Side-chain replacements in a minibinder against a cyanobacterial restriction endonuclease domain

Target, a restriction endonuclease domain-containing protein from Cyanobacteriota: MTQSPLCQYLSQWAKLEPQRCRQRNSRSFEVIYQGDWYSVADYPGSHGMIIAAVLDSCQQRQISCSFEYVPQSLDTPDKLQISCQSDRVIQHQDPEILTKIPEFLLEQYLIALKENQTVAQCS

Starting minibinder, 78 residues: MLVRTIDMNTIKDGERRRRRIEFYPYKDEDGRVNQLIRIYRADLGDELVAEITVLASDFPNPAGAAYLIAFEEVRRLA

Predicted complex (target, then binder):
Amino acid sequence: MTQSPLCQYLSQWAKLEPQRCRQRNSRSFEVIYQGDWYSVADYPGSHGMIIAAVLDSCQQRQISCSFEYVPQSLDTPDKLQISCQSDRVIQHQDPEILTKIPEFLLEQYLIALKENQTVAQCS
Amino acid sequence: MLVRTIDMNTIKDGERRRRRIEFYPYKDEDGRVNQLIRIYRADLGDELVAEITVLASDFPNPAGAAYLIAFEEVRRLA
């Protein structure tokens, strides 16, 4: 049984920042938002809280995030680009693009977090 | 009361439009925390283009729900 991409990213987040994200099992996590812990998983009811927790962490770390949404025609899936610090920007295309925001945002946050750690080591 | 600002651009027909989304928590008389969402068109002098209230009576977690509702509204306005 394979973890979803969002759960894979949440697992990475829990390893990198256990003070902000904790893993309870392969599909269940807790995230911190404004001082309180919230249970989250990869289902639509959790997606907003994951977004909120990542953006809260970005604000506290002074990591800029930007969103670029490119609506398409009825026959063509929409595109979305999310960047955190913008060095490794990926444009995604998906027929349910807005449901993938927590996954794409967390992916970009983790890239930025790892880059900050690497830069500090190579000074 | 402003707790979060999100900058989101939309690109349609080669035209970039900058949206600013602002999130305002507030307490009602029952002590529940609701969310007010304001969406501006930042490329044209901060025109307010949407204002949405997300009530705790309608959502178990209105703070999280507000983000999804705001993104869906930007898609609708695009």

The site combined a target strand, S66 to V70, with a helical surface carrying G48, M49, I51, A52 and L55, flanked by Y33, Y38, L98 and I101. The binder's first strand paired with the target strand, while its helix lay against the helical surface. All structures and outcomes here were computed, and none was checked at the bench. Each mutant was compared with the parent sequence, meaning the best design up to that point, and replacements always refer to the binder.

The first mutant was N9H+G64Y. N9 formed backbone hydrogen bonds with target F67 and Y69, and G64 grazed target G48 and M49. Placed in the parent sequence, the pair shifted predicted binding very unfavorably. H9 kept the backbone bonds, and Y64 packed on G48 and M49. A ring may have been too bulky where the helices approached so closely, though its effect was not separated from that of H9.

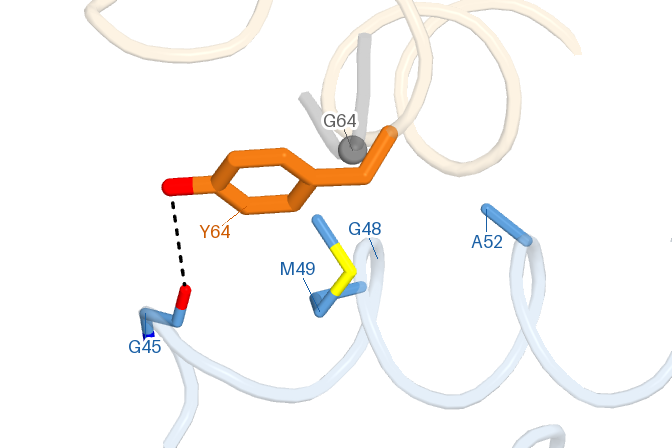
G64Y near target G48, M49 and A52, with the old side chain gray, the new one orange and target residues blue. Here and below, any dashes link polar atoms that lie close in one sampled model; a bond that most other predictions lack is treated as absent in the text.

In R4Q+I11F, the outgoing R4 had a salt bridge to target D56, hydrogen bonds to Q59 and the L55 backbone, and packing on all of these. I11 lay on target E68 and V70 and bonded to the Y69 backbone. Modelled binding strength persisted, and the parent sequence stayed. Q4 retained the Q59 bond and L55 packing, while F11 reproduced the isoleucine's contacts. New contacts, including binder V3 with target Q34 and Q59, may have offset the lost salt bridge.

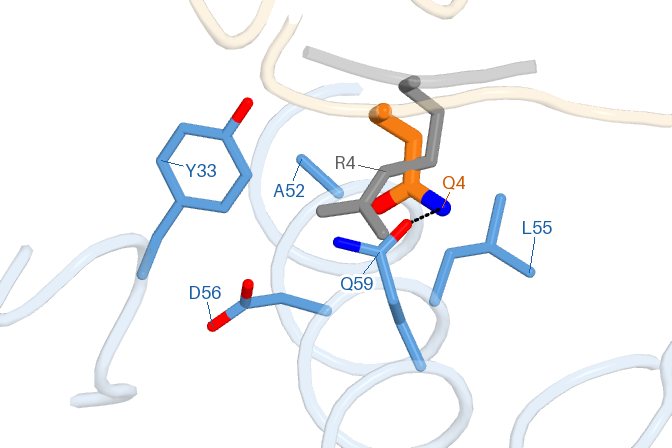
R4Q beside target L55, D56 and Q59.

I11H+F71V changed the same strand residue together with F71, which rested on target I51, F67 and I101. This mutant was predicted to perform far worse than the parent sequence. No reliable bound arrangement emerged. Valine probably could not fill the phenylalanine's hydrophobic space, and the more polar histidine may also have been a poor partner for V70.

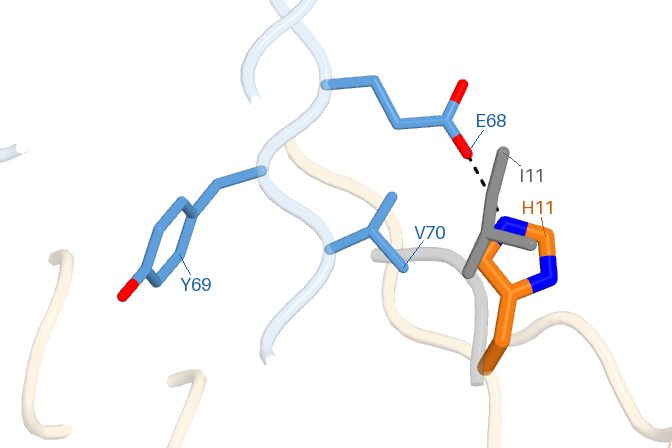
I11H with target E68, Y69 and V70.

Next came R4I+N9Y, replacing the arginine at target L55, D56 and Q59 and the asparagine paired with the target strand. Predicted affinity was lowered. I4 packed on target Y33, L55 and D56, while Y9 kept its backbone bonds and reached target E68. Unlike glutamine, isoleucine had no side-chain hydrogen bond to offer Q59, a plausible but unproven cause.

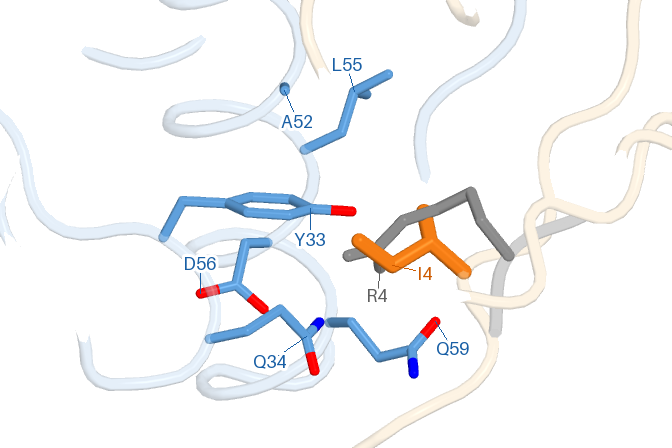
R4I among target Y33, L55, D56 and Q59.

N9T+A63I combined another change at the paired asparagine with one at A63, which only brushed target Y33. These replacements shifted computed binding favorably, and the mutant became the parent sequence. T9 preserved the backbone bonds, and I63 packed on target Y33, Y38 and M49. Binder A78 also reached target P71, while R4 lost its bond to the L55 backbone. Isoleucine seemed to cover an underused hydrophobic patch, and threonine generally suits strands, so either could have helped.

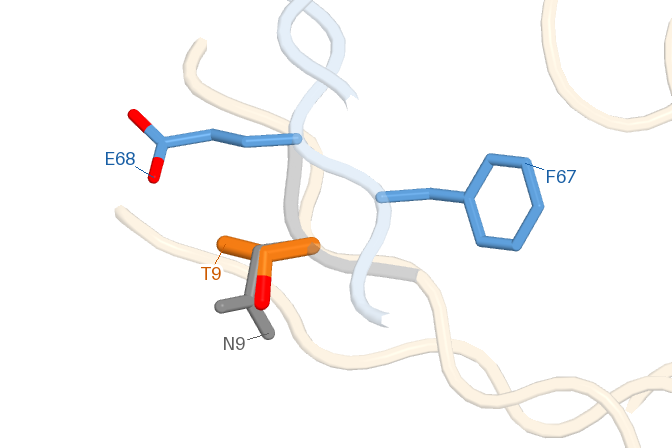
N9T alongside target F67 and E68.

I6L+I63M replaced I6, which sat on target L55 and F67, and the newly installed I63 on Y33, Y38 and M49. The predicted strength of binding shrank. Both new side chains touched the same partners as before, so their contacts did not explain the decline. Methionine's greater flexibility was one possible cost.

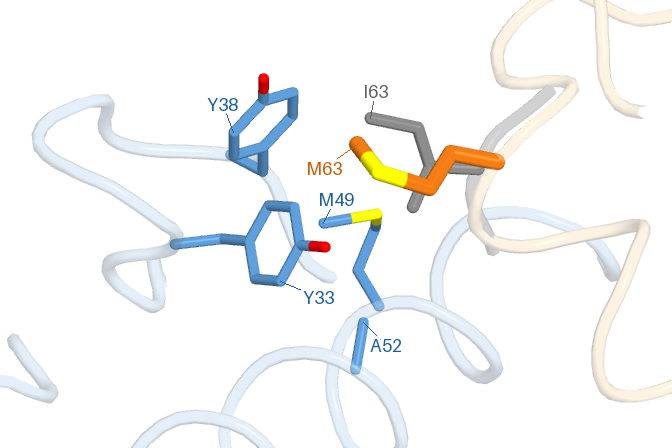
I63M against target Y33, Y38 and M49.

R4Y+Y67E replaced the arginine bridging to target D56 and binder Y67, which covered target I51, A52 and L55. In the prediction, it performed much worse than the parent sequence. The binder shifted, putting Y4 on target Y33, G48, M49 and A52 and E67 by H47 and G48, while binder F71 left target F67. Trading an aromatic ring for a charge over a nonpolar surface probably contributed, as might the loss of the arginine.

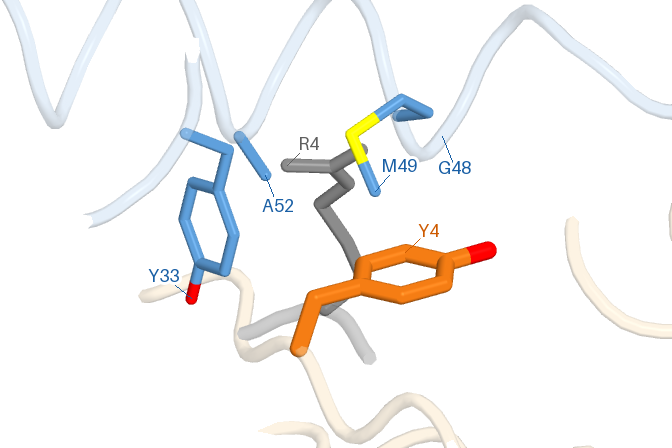
R4Y near target Y33, G48, M49 and A52, with the old binder laid onto the new pose.

I6L returned in I6L+K12Y, again changing the residue on target L55 and F67, now along with the lysine against target P71. Modelled affinity was neither raised nor lowered, and the mutant was not kept. L6 held the same partners, while Y12 made only glancing contact with P71. Leucine thus looked acceptable here, pointing toward M63 as the earlier liability.

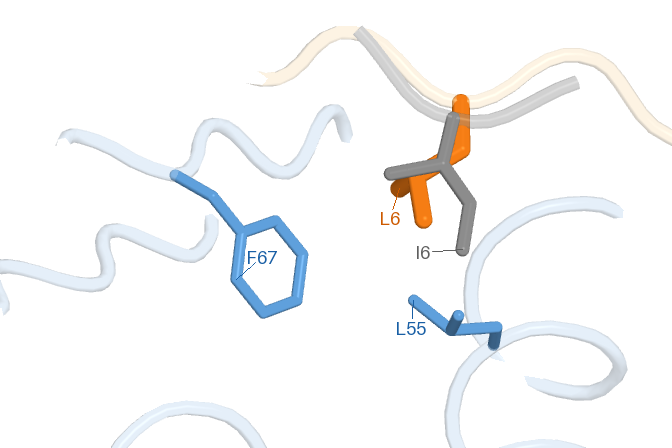
I6L next to target L55 and F67.

M8F+E72D altered M8, packed on target F67 and Y69, and E72, packed on target L98. Together they left predicted binding about where it was, so the parent sequence stood. F8 and D72 kept those partners, while binder T10 moved from target Y69 to P71. Phenylalanine apparently served as well as methionine against the aromatic rings.

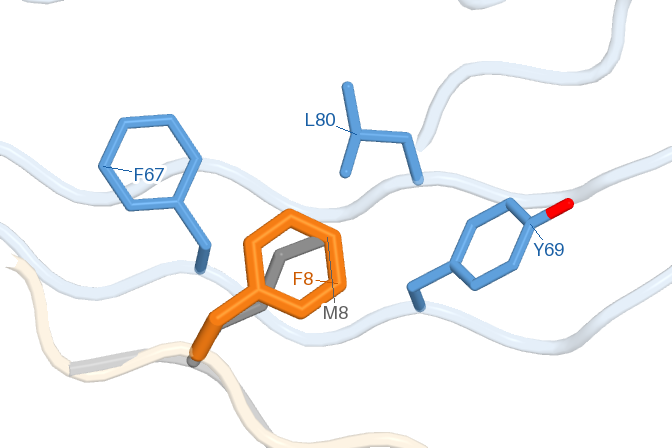
M8F with target F67, Y69 and L80.

T9N+D30K restored the original asparagine at the position paired with target F67 and Y69, and reversed the charge of a loop residue with no lasting target contact. Computed binding strength held steady, and neither replacement was adopted. N9 kept the backbone bonds and touched target E68, while K30 stayed off the interface. This suggested that I63 had supplied most of the gain from N9T+A63I.

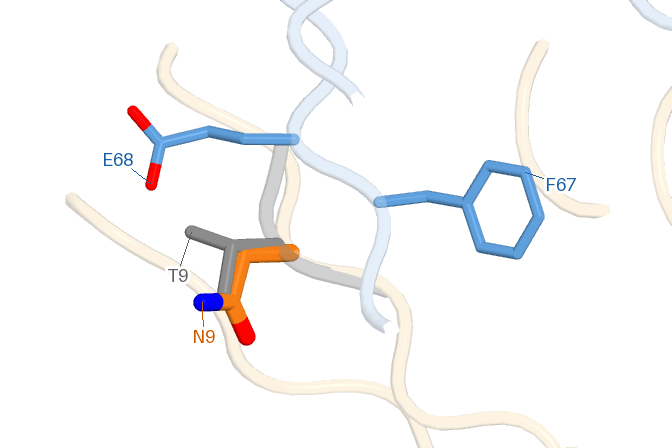
T9N beside target F67 and E68.

T9W+I63L changed that backbone-paired threonine and the isoleucine on target Y33, Y38 and M49. It was predicted to perform on par with the parent sequence, which was retained. W9 kept the pairing and lay on target E68, while L63 held Y33 and M49 but lost Y38. Position 9 probably accepted such different side chains because it worked mainly through its backbone.

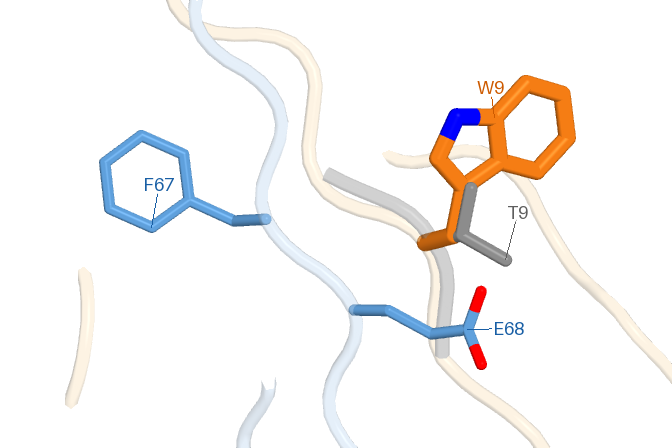
T9W over target F67 and E68.

For F71D+E72D, the outgoing residues were F71, now on target F67 and I101, and E72, on target L98. Predicted affinity was sharply lowered. The binder had no dependable placement. Since D72 had been tolerated alongside F8, the likelier cause was putting a carboxylate into the hydrophobic space of F71.

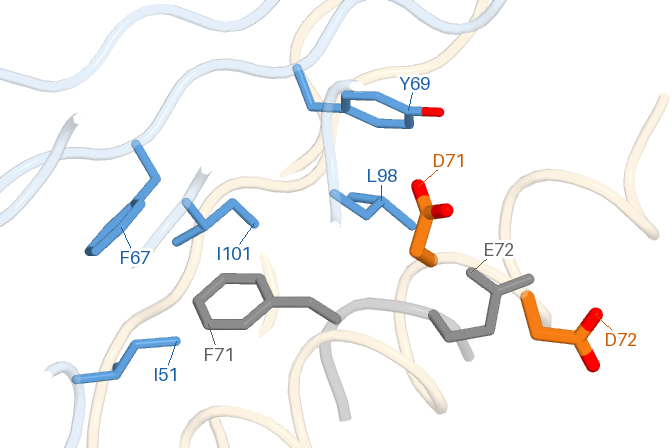
F71D+E72D near target F67, L98 and I101, with the mutant laid onto the earlier design's pose.

T9I+Y67L replaced the paired threonine and the tyrosine spanning target I51, A52 and L55. In the parent sequence, this combination shifted modelled binding strongly for the worse. I9 kept the backbone bonds, but L67 no longer reached L55, and binder I63 lost target Y38 and M49. Given the tolerance at position 9, the tyrosine's size and shape probably mattered beyond simple hydrophobicity.

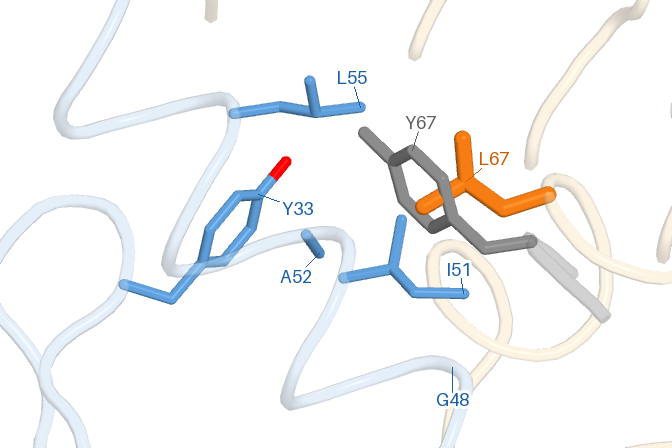
Y67L facing target I51, A52 and L55.

E72Y+R75K changed the glutamate on target L98 and the arginine on target Y69 and L98. Predicted binding strength grew, making this the new parent sequence. Y72 packed on L98, while K75 kept the arginine's partners and added a salt bridge to target D78. Binder Y67 also gained target Y33 and G48, and binder D7 bonded to the target F67 backbone. A ring plausibly suited leucine better than an acid did, but the salt bridge could equally have driven the gain.

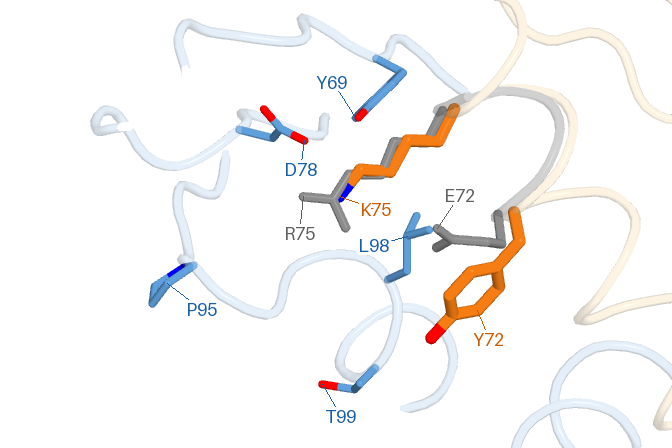
E72Y+R75K with target Y69, D78 and L98.

M8Y+Y72F replaced the methionine on target F67 and Y69 and the tyrosine on target L98. This mutant was computed to perform far worse than the parent sequence. No trustworthy complex was obtained, leaving no contacts to explain why. As F8 had been tolerated, burying a hydroxyl at position 8 was one suspect, although removing the hydroxyl at 72 could not be excluded.

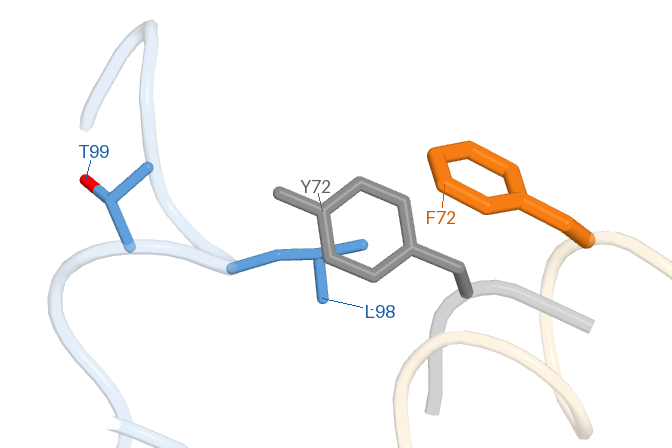
Y72F near target L98 and T99, with the mutant laid onto the earlier design's pose.

E15V+Y67K changed E15, which had no persistent target contact, and Y67, by now hydrogen bonded to target Y33 and packed on it and on G48, I51, A52 and L55. Expected affinity was greatly lowered. Again the binder could not be placed with confidence. Lysine probably could not replace the ring on this nonpolar surface, although valine might also have disturbed the binder itself.

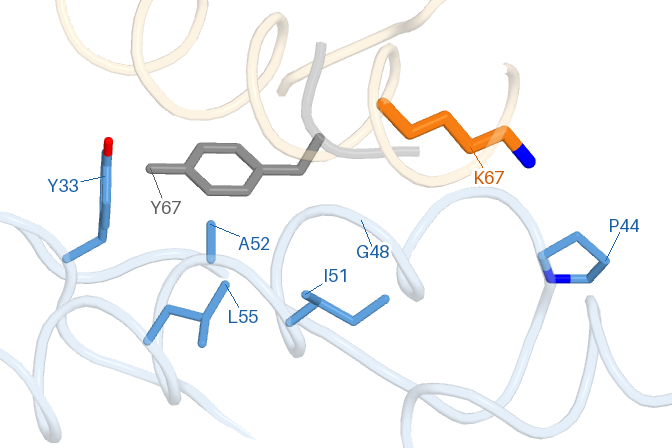
Y67K among target Y33, G48, I51, A52 and L55.

The best design overall was N9T+A63I+E72Y+R75K, with a confidently modelled interface and better predicted binding than the start: MLVRTIDMTTIKDGERRRRRIEFYPYKDEDGRVNQLIRIYRADLGDELVAEITVLASDFPNPIGAAYLIAFYEVKRLA

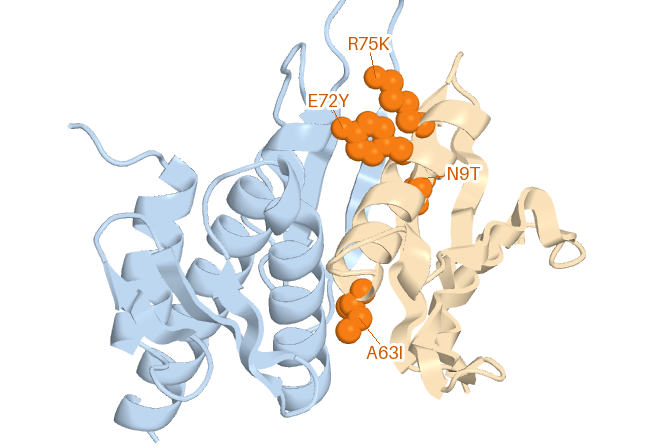
The final complex, target pale blue and binder pale orange, with side chains that differ from the start as orange spheres.

For this target, the predictions favored a binder strand pairing with the backbone of target F67 and Y69, backed by hydrophobic side chains: isoleucine or leucine at binder position 6, methionine or phenylalanine at 8, and isoleucine or phenylalanine at 11. Position 9 was permissive. At the edges, they favored arginine or glutamine at 4 to bond with target Q59, and the best design retained a salt bridge from binder R16 to target E68.

On the binder helix, they favored tyrosine at 67 over target I51, A52 and L55, phenylalanine at 71 against target F67 and I101, and isoleucine or leucine at 63 by target Y33 and M49. Y72 and K75 together suited the region around target L98 and D78. Smaller or charged residues at 67 and 71 looked the clearest things to avoid. Tyrosine at 64, methionine at 63 and the M8Y+Y72F combination also looked unfavorable, bearing in mind that every replacement was tried as part of a pair.